Engineer: The target is an acyltransferase from Micrococcaceae.

Target sequence: MAPSPEYAVHLGKHVKIYRGNEILGPVVIGDRSFINRDGYVRSQVTIGSRVAIGAYCRLVTDNHELGGPAQRAGKLILAPINIGDGVFIGANVTVIGGVNIGAGSIVGAGAVVTKDVPPNSVVVGVPARVIRTLEG

Starting binder: MSERRAKARLRMPDGTVYELVIVNDDNGPAIEFEDSDIDGVVIDPSGIEELVNDADDDDVIELDPDESDGVLRLR

The two are predicted to dock like this:
């Protein structure tokens, strides 16, 4: 596979992007994945193959270093997000920068994912917690 | 209703051509990509649902780009 340009959005075979999505490169989306309507994907997100992402999801790599009381949002930082193959993300999920979601996992609708998710796991809630491990 | 699909082509001002499929399925209208690297482009598919439902098998729908600041947007 030829390398993607550093700033491009690479979309694999049979990738479907529904209406209302905004994707800021560089981003990679693997084969047979889809992003349902009205999502937002920031730079430095890598999405594997056969991933299903529900409507209204936000994958937000940007954050700020902790500043003082006069301005809590300090220096802008970007931390990559990686979503493994076969992951199913429910509607209206937020994933914070630096998170790796392991292959085969399920993220319940409405969750806010602030920490890595092991493979083959179901996470729900705000902040998301593992509630079940699935067979691989 | 069943899924409808039609071939489409997006011609950029710089001469780059993207071969695409427009789809209307249970989740609504979408663009299906075939191994593409795309720089920021806005596709405003007003009426895309009607275009895909009315297309003949051999038609290729010509999409107009609306360039943006390096951001891929589908509306």
């Amino acid at each position: 596979m030829a390398p993607s340009p550093e700033y491009a959005v690479h979309l694999g075979k049979h990738v479907k992007i529904y209406r209302g999505n905004e994707i800021l490169g560089p981003v990679v989306i693997g084969d047979r994945s889809f992003i349902n309507r009205d999502g937002y994907v920031r730079s430095q997100v890598t999405i594997g193959s056969r991933v299903a992402i529900g409507a209204y999801c936000r994958l937000v790599t940007d954050n700020h270093e902790l500043g003082g009381p006069a301005q809590r949002a300090g220096k802008l930082i970007l931390a990559p997000i990686n979503i493994g193959d076969g992951v199913f993300i429910g509607a209206n999920v937020t994933v914070i920068g630096g998170v790796n979601i392991g292959a085969g996992s399920i993220v319940g609708a409405g969750a806010v994912v602030t920490k890595d998710v092991p493979p083959n796991s179901v996470v729900v809630g705000v902040p998301a917690r593992v509630i079940r491990t699935l067979e691989g | 209703m069943s899924e409808r699909r039609a071939k489409a082509r997006l011609r950029m001002p710089d001469g780059t051509v993207y071969e695409l499929v427009i789809v209307n399925d249970d989740n609504g209208p979408a663009i299906e990509f075939e191994d593409s690297d795309i720089d920021g482009v806005v596709i405003d598919p007003s009426g895309i649902e009607e275009l895909v439902n009315d297309a003949d098998d051999d038609d290729v729908i010509e999409l107009d780009p609306d360039e943006s600041d390096g951001v891929l947007r589908l509306r």

Analyst: All structures and binding effects here are predicted by computation, not measured in a laboratory.

Engineer: Does D25->L in the binder improve binding?

Analyst: No, a large predicted regression. Loop residue D25 forms a salt bridge with target K16, and both hydrogen-bonds to and rests against target Y18. Leucine can make neither polar bond, which probably explains why no reliable binding mode emerges.

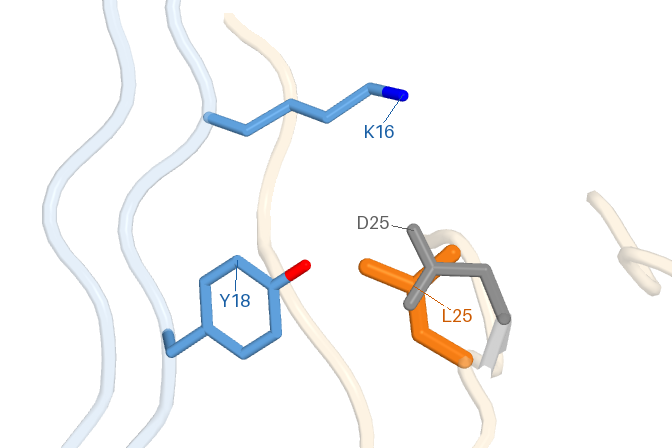
D25->L beside target K16 and Y18, with the old side chain gray, the new one orange and target residues blue. Throughout, dashed lines are the polar contacts of just the one model drawn; the discussion ignores those that don't recur across predictions.

Engineer: After L72->F, does the binder attach better?

Analyst: No, about as before in the prediction. Strand residue L72 makes a backbone hydrogen bond with target I23. F72 has no lasting contact, and binder V71 leaves target L24, so these contacts seem dispensable. The parent stays.

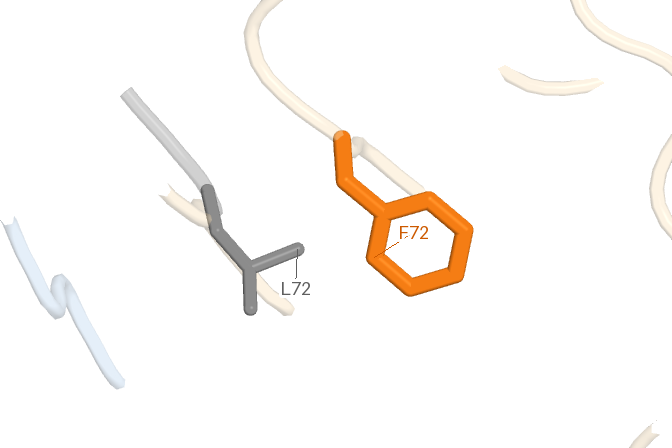
L72->F, with the old binder laid onto the new pose and no target residue near enough to draw.

Engineer: Are F33->V and I38->R a help, a hindrance or neither?

Analyst: A large predicted hindrance, with no dependable pose. Both sit on strands: F33 packs against target L11 and I17 and pairs its backbone with target H14 and V15, while I38 pairs with target V9. Valine shrinks a hydrophobic contact and arginine brings charge near nonpolar residues; either could be responsible.

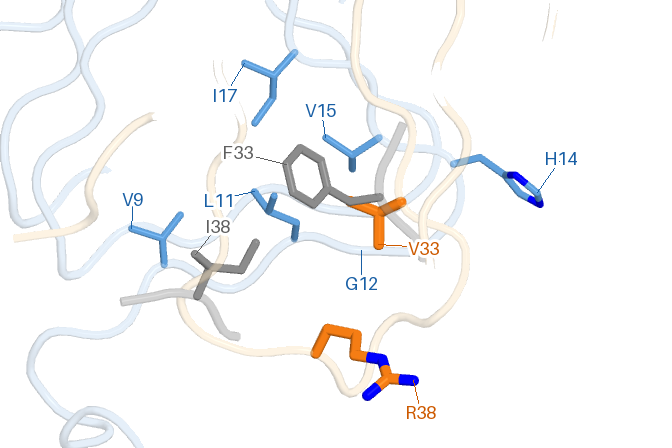
F33->V and I38->R near target V9, L11 and I17.

Engineer: Is F33->Q with E34->T an improvement?

Analyst: No, a large predicted regression, and the complex becomes uncertain. Polar glutamine seems a poor substitute for a ring lying against target L11 and I17. However, loop residue E34, which touches target K13, changes too, so the blame cannot be assigned.

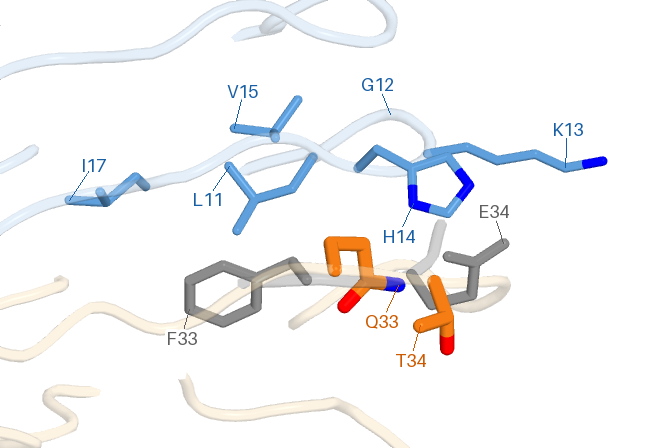
F33->Q and E34->T near target L11, K13 and I17.

Engineer: Does I38->Q alone make it attach better?

Analyst: No, it is predicted to attach far less well, without a credible pose. Glutamine could in principle keep the backbone bond to target V9, so the side chain evidently matters. An amide probably suits the nonpolar surroundings badly.

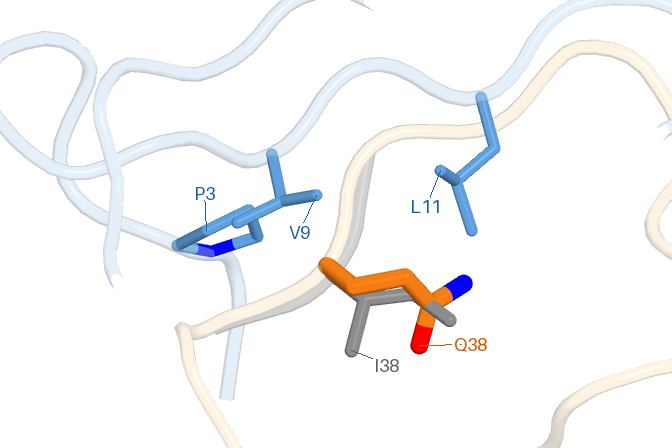
I38->Q beside target P3, V9 and L11.

Engineer: What is your verdict on P29->R with A30->S?

Analyst: A large predicted hindrance, leaving no trustworthy pose. On this binder strand, P29 grazes target Y18 and R19, and A30 lies against that Y18. Arginine might repel target R19 and lacks proline's rigidity, while serine makes a nonpolar contact polar. Their effects are not separated.

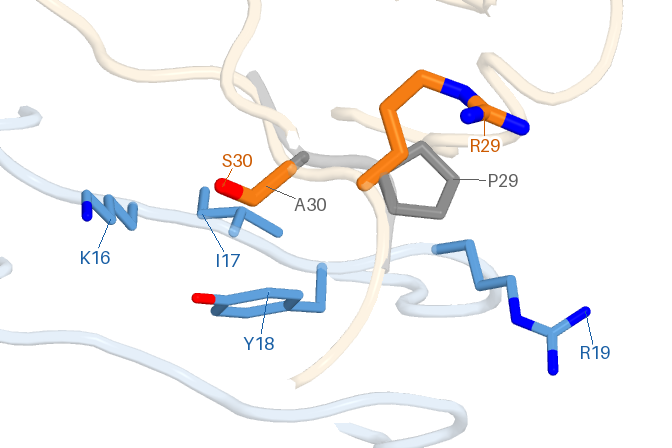
P29->R and A30->S near target Y18 and R19.

Engineer: Do I38->L and V41->L improve binding?

Analyst: Yes, a predicted improvement, and this becomes the parent. L38 keeps the backbone bond with target V9. Strand residue V41 has no stable contact, whereas L41 packs against target I17 and I23 and pairs with the backbone of I23. Its longer reach plausibly helps, though this pair alone cannot show that. Binder D35 also gains contact with target K13 but approaches the like-charged target D31.

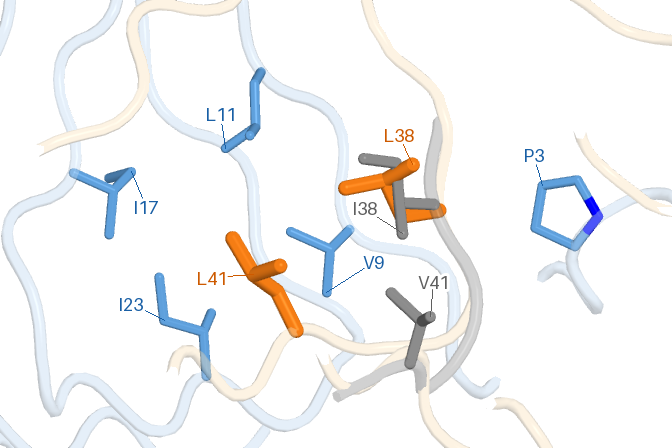
I38->L and V41->L near target V9, L11, I17 and I23.

Engineer: Does it attach better with D25->W and F33->K?

Analyst: No, far less well in the prediction, with no convincing pose. Tryptophan cannot form the salt bridge to target K16, and lysine puts charge where a ring meets target L11 and I17. Either loss might be enough.

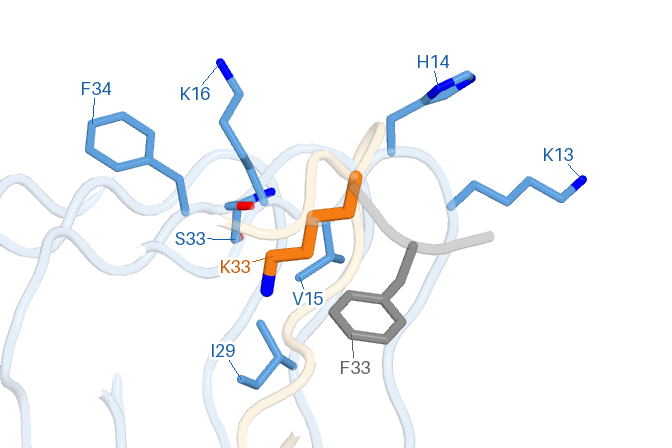
F33->K near target H14, V15 and K16, with the variant laid onto the earlier design's pose.

Engineer: Is D39->S a help or a hindrance?

Analyst: A predicted help, and it is carried forward. Loop residue D39 rests on target P3 and hydrogen-bonds to the backbone of target S4. Serine only brushes P3, while binder V71 gains contact with target L24. The contacts do not clearly explain the gain; a small, neutral residue may simply fit more easily.

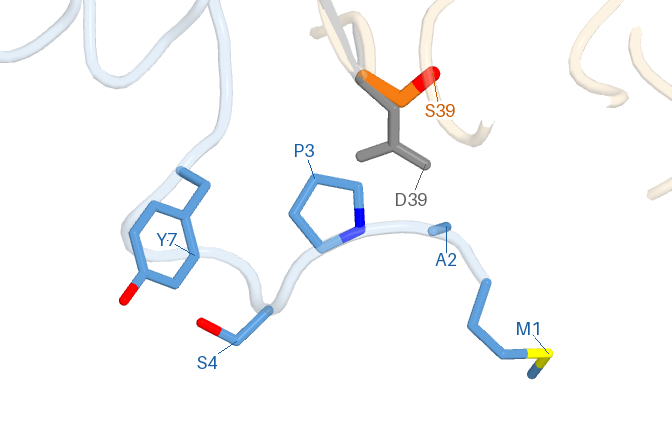
D39->S beside target P3 and S4.

Engineer: Does the reversal L41->V improve on that parent?

Analyst: No, a predicted regression. Valine loses the packing against target I17 and I23 and the backbone bond to I23. Binder D35 moves away from target D31, but that does not compensate. This isolates position 41 and supports the idea that leucine's reach matters.

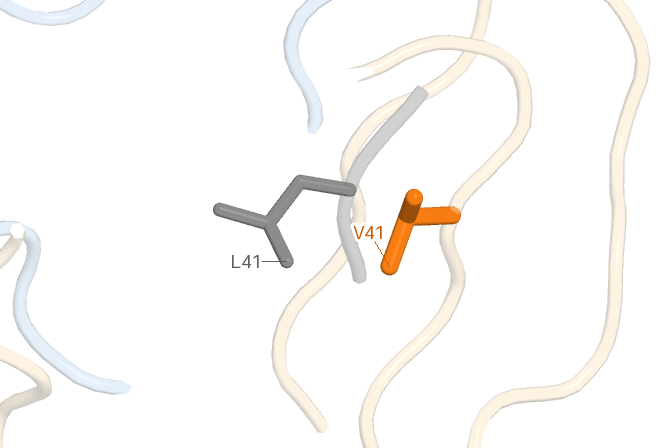
L41->V, with the old binder laid onto the new pose and no target residue within drawing range.

Engineer: After N27->I and G70->V, is attachment better?

Analyst: No, predicted attachment is much weaker. Both lie in loops. N27 touches target Y18 and N36, but isoleucine keeps only Y18. Nearby, binder P29 and A30 lose contact with target R19 and K16 respectively. Position 70 makes no steady contact either way, yet replacing a flexible glycine could strain the fold, so both remain suspects.

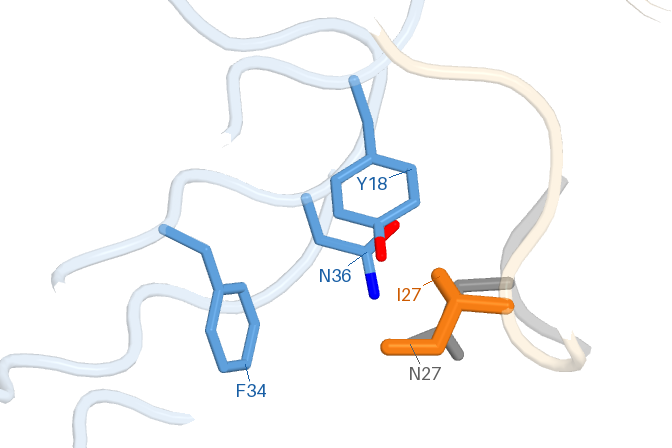
N27->I beside target Y18 and N36.

Engineer: How would you judge D37->F?

Analyst: Neither help nor hindrance, as predicted. Strand residue D37 hydrogen-bonds to target H10, and phenylalanine packs against that histidine instead. The exchange appears roughly even, and the parent keeps D37.

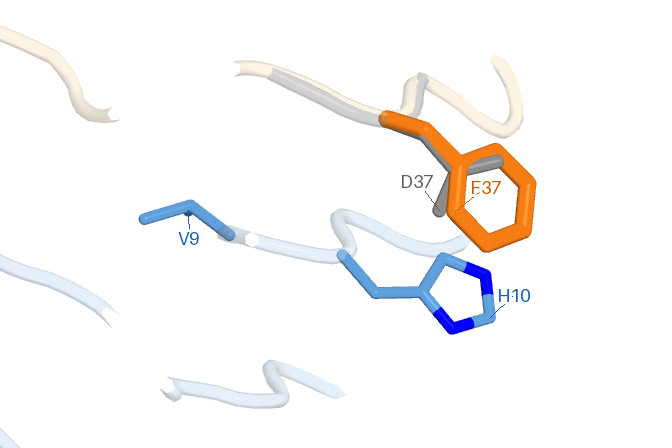
D37->F beside target V9 and H10.

Engineer: Does A30->E with G40->K represent an improvement?

Analyst: No, a large predicted regression, with no well-defined complex. A30 fits against target K16 and Y18, and strand residue G40 just grazes target V9 and I23. Although glutamate could attract K16, both substitutions put larger, charged groups where tiny residues sit, so crowding is plausible at either.

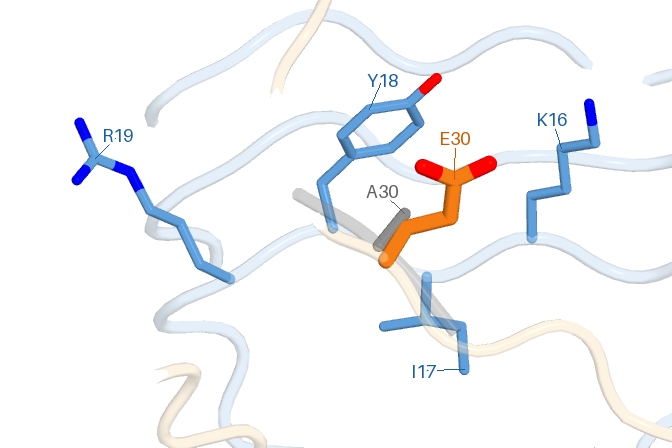
A30->E near target K16, Y18 and R19.

Engineer: Does D37->F together with E67->P make it attach better?

Analyst: Yes, it is predicted to attach better, and both enter the parent. F37 now packs against target P3 as well as H10. Binder M12 and D14 reach target Y7, and binder D35 hydrogen-bonds to H10 and clears target D31, though binder L41 loses its packing on target I23. Loop position 67 has no steady contact before or after. Since D37->F alone changes little, proline may act indirectly, perhaps by stiffening its loop, alone or in concert with F37.

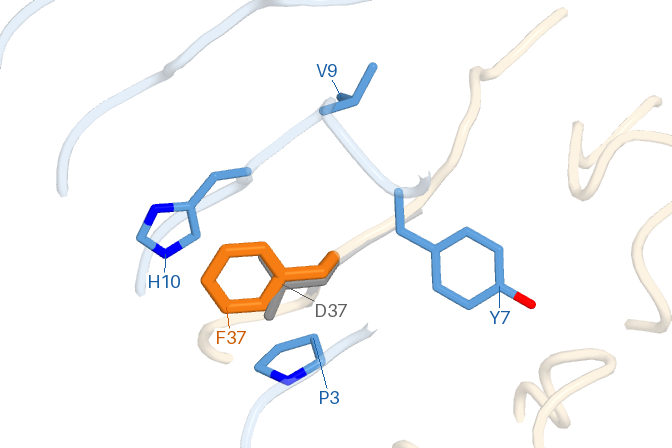
D37->F among target P3, Y7, V9 and H10.

Engineer: What is the verdict on D35->R with L38->R?

Analyst: A large predicted hindrance, and the pose shifts. Loop residue D35 bonds to target H10 and pairs its backbone with target L11 and G12; R35 only skims target G12 and K13. L38 pairs with target A8 and V9 and packs against L11; R38 bonds to and rests on H10 instead. Binder S36 also loses its backbone bond to L11, so together they seem to undo the strand pairing.

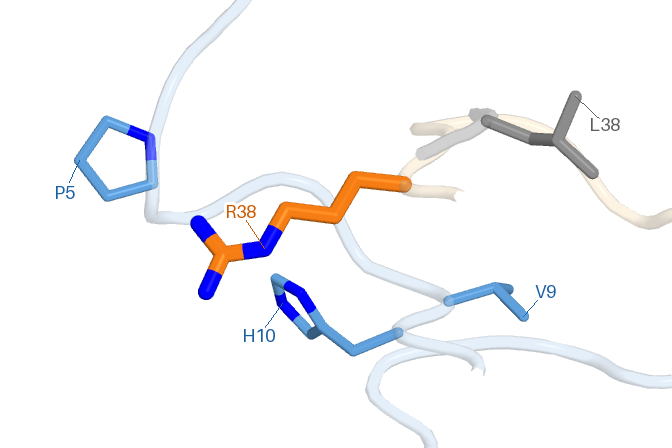
L38->R near target P5, V9 and H10, with the old binder laid onto the new pose.

Engineer: Is L38->M an improvement?

Analyst: No, a large predicted regression. Methionine packs against target V9 and L11 and keeps the backbone bond to V9, but loses the one to target A8. Binder M12 and D14 leave target Y7, and binder S39 loses a bond to the backbone of target E6. New contacts from binder residues 41 to 43 do not compensate. Apparently shape matters here as well as hydrophobicity.

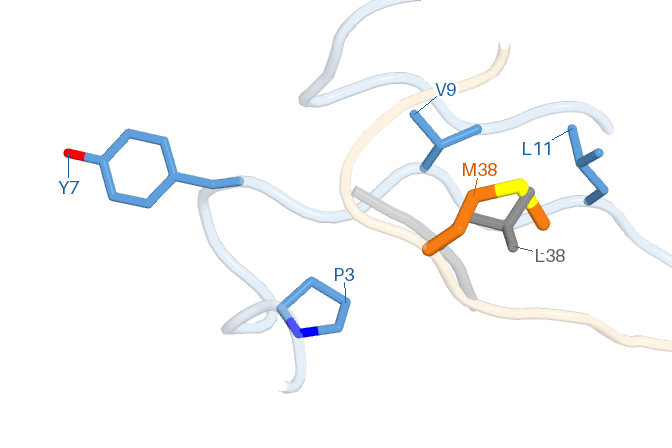
L38->M among target P3, Y7, V9 and L11.

Engineer: With E32->R and L38->V, does it attach better?

Analyst: No, far less well in the model. Strand residue E32 rests against target H14, whereas arginine lies against the like-charged target K16. V38 pairs with and packs against target V9 but loses target A8 and L11, and the binder's contacts with target E6 and Y7 disappear again. Valine may be too short, though arginine could also contribute.

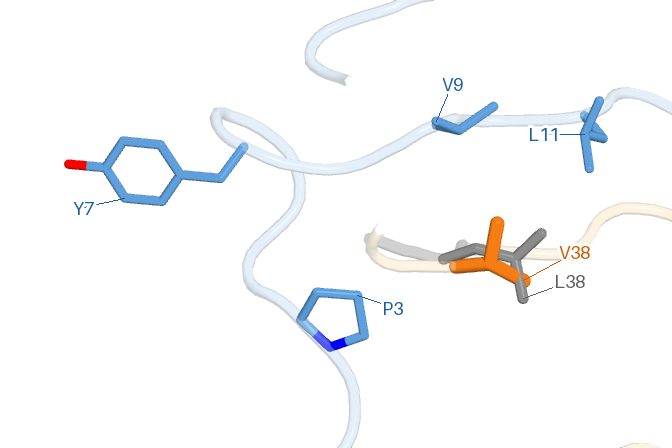
L38->V among target P3, Y7, V9 and L11.

Engineer: Is E34->G a help, a hindrance or neither?

Analyst: Neither, in the prediction, so the parent stays. E34 hydrogen-bonds to target H14, while glycine only grazes target G12, K13 and H14, and binder D35 regains contact with K13. That hydrogen bond appears expendable, hinting that F33->Q is the costlier half of the earlier pair with E34->T.

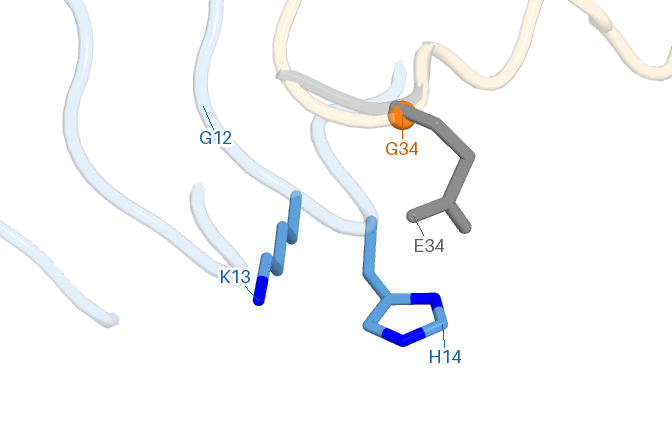
E34->G beside target G12, K13 and H14.

Engineer: Which design is best overall?

Analyst: The one carrying I38->L, V41->L, D39->S, D37->F and E67->P. It is predicted to bind far better than the starting design, with a confidently modelled interface.

Its sequence: MSERRAKARLRMPDGTVYELVIVNDDNGPAIEFEDSFLSGLVIDPSGIEELVNDADDDDVIELDPDPSDGVLRLR

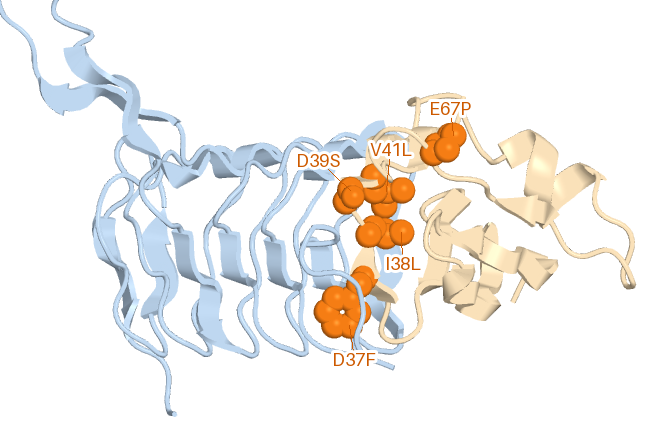
The final complex, with the target pale blue, the binder pale orange and side chains that differ from the start as orange spheres.

Engineer: What does this target want from a binder?

Analyst: The predictions favor backbone pairing along the target's exposed strands, supported by well-fitted hydrophobic side chains. Binder I31, F33, D35, S36, L38, L41 and I43 supply that pairing, between target A8 and I23.

On the binder, they favor aspartate at 25 for target K16 and Y18, and leucine at 38 and 41 against target L11 and I17. Phenylalanine at 33 and small residues at 30 and 40 also look worth keeping, although they change only in paired substitutions. Serine is preferred to aspartate at 39, and F37 comes with a gain only alongside P67. Positions 34 and 72 tolerate the substitutions tried.

The predictions argue against leucine at 25, valine at 41, and polar or charged groups in the hydrophobic contacts at 33 and 38. At 38, even nonpolar methionine is a poor replacement for leucine.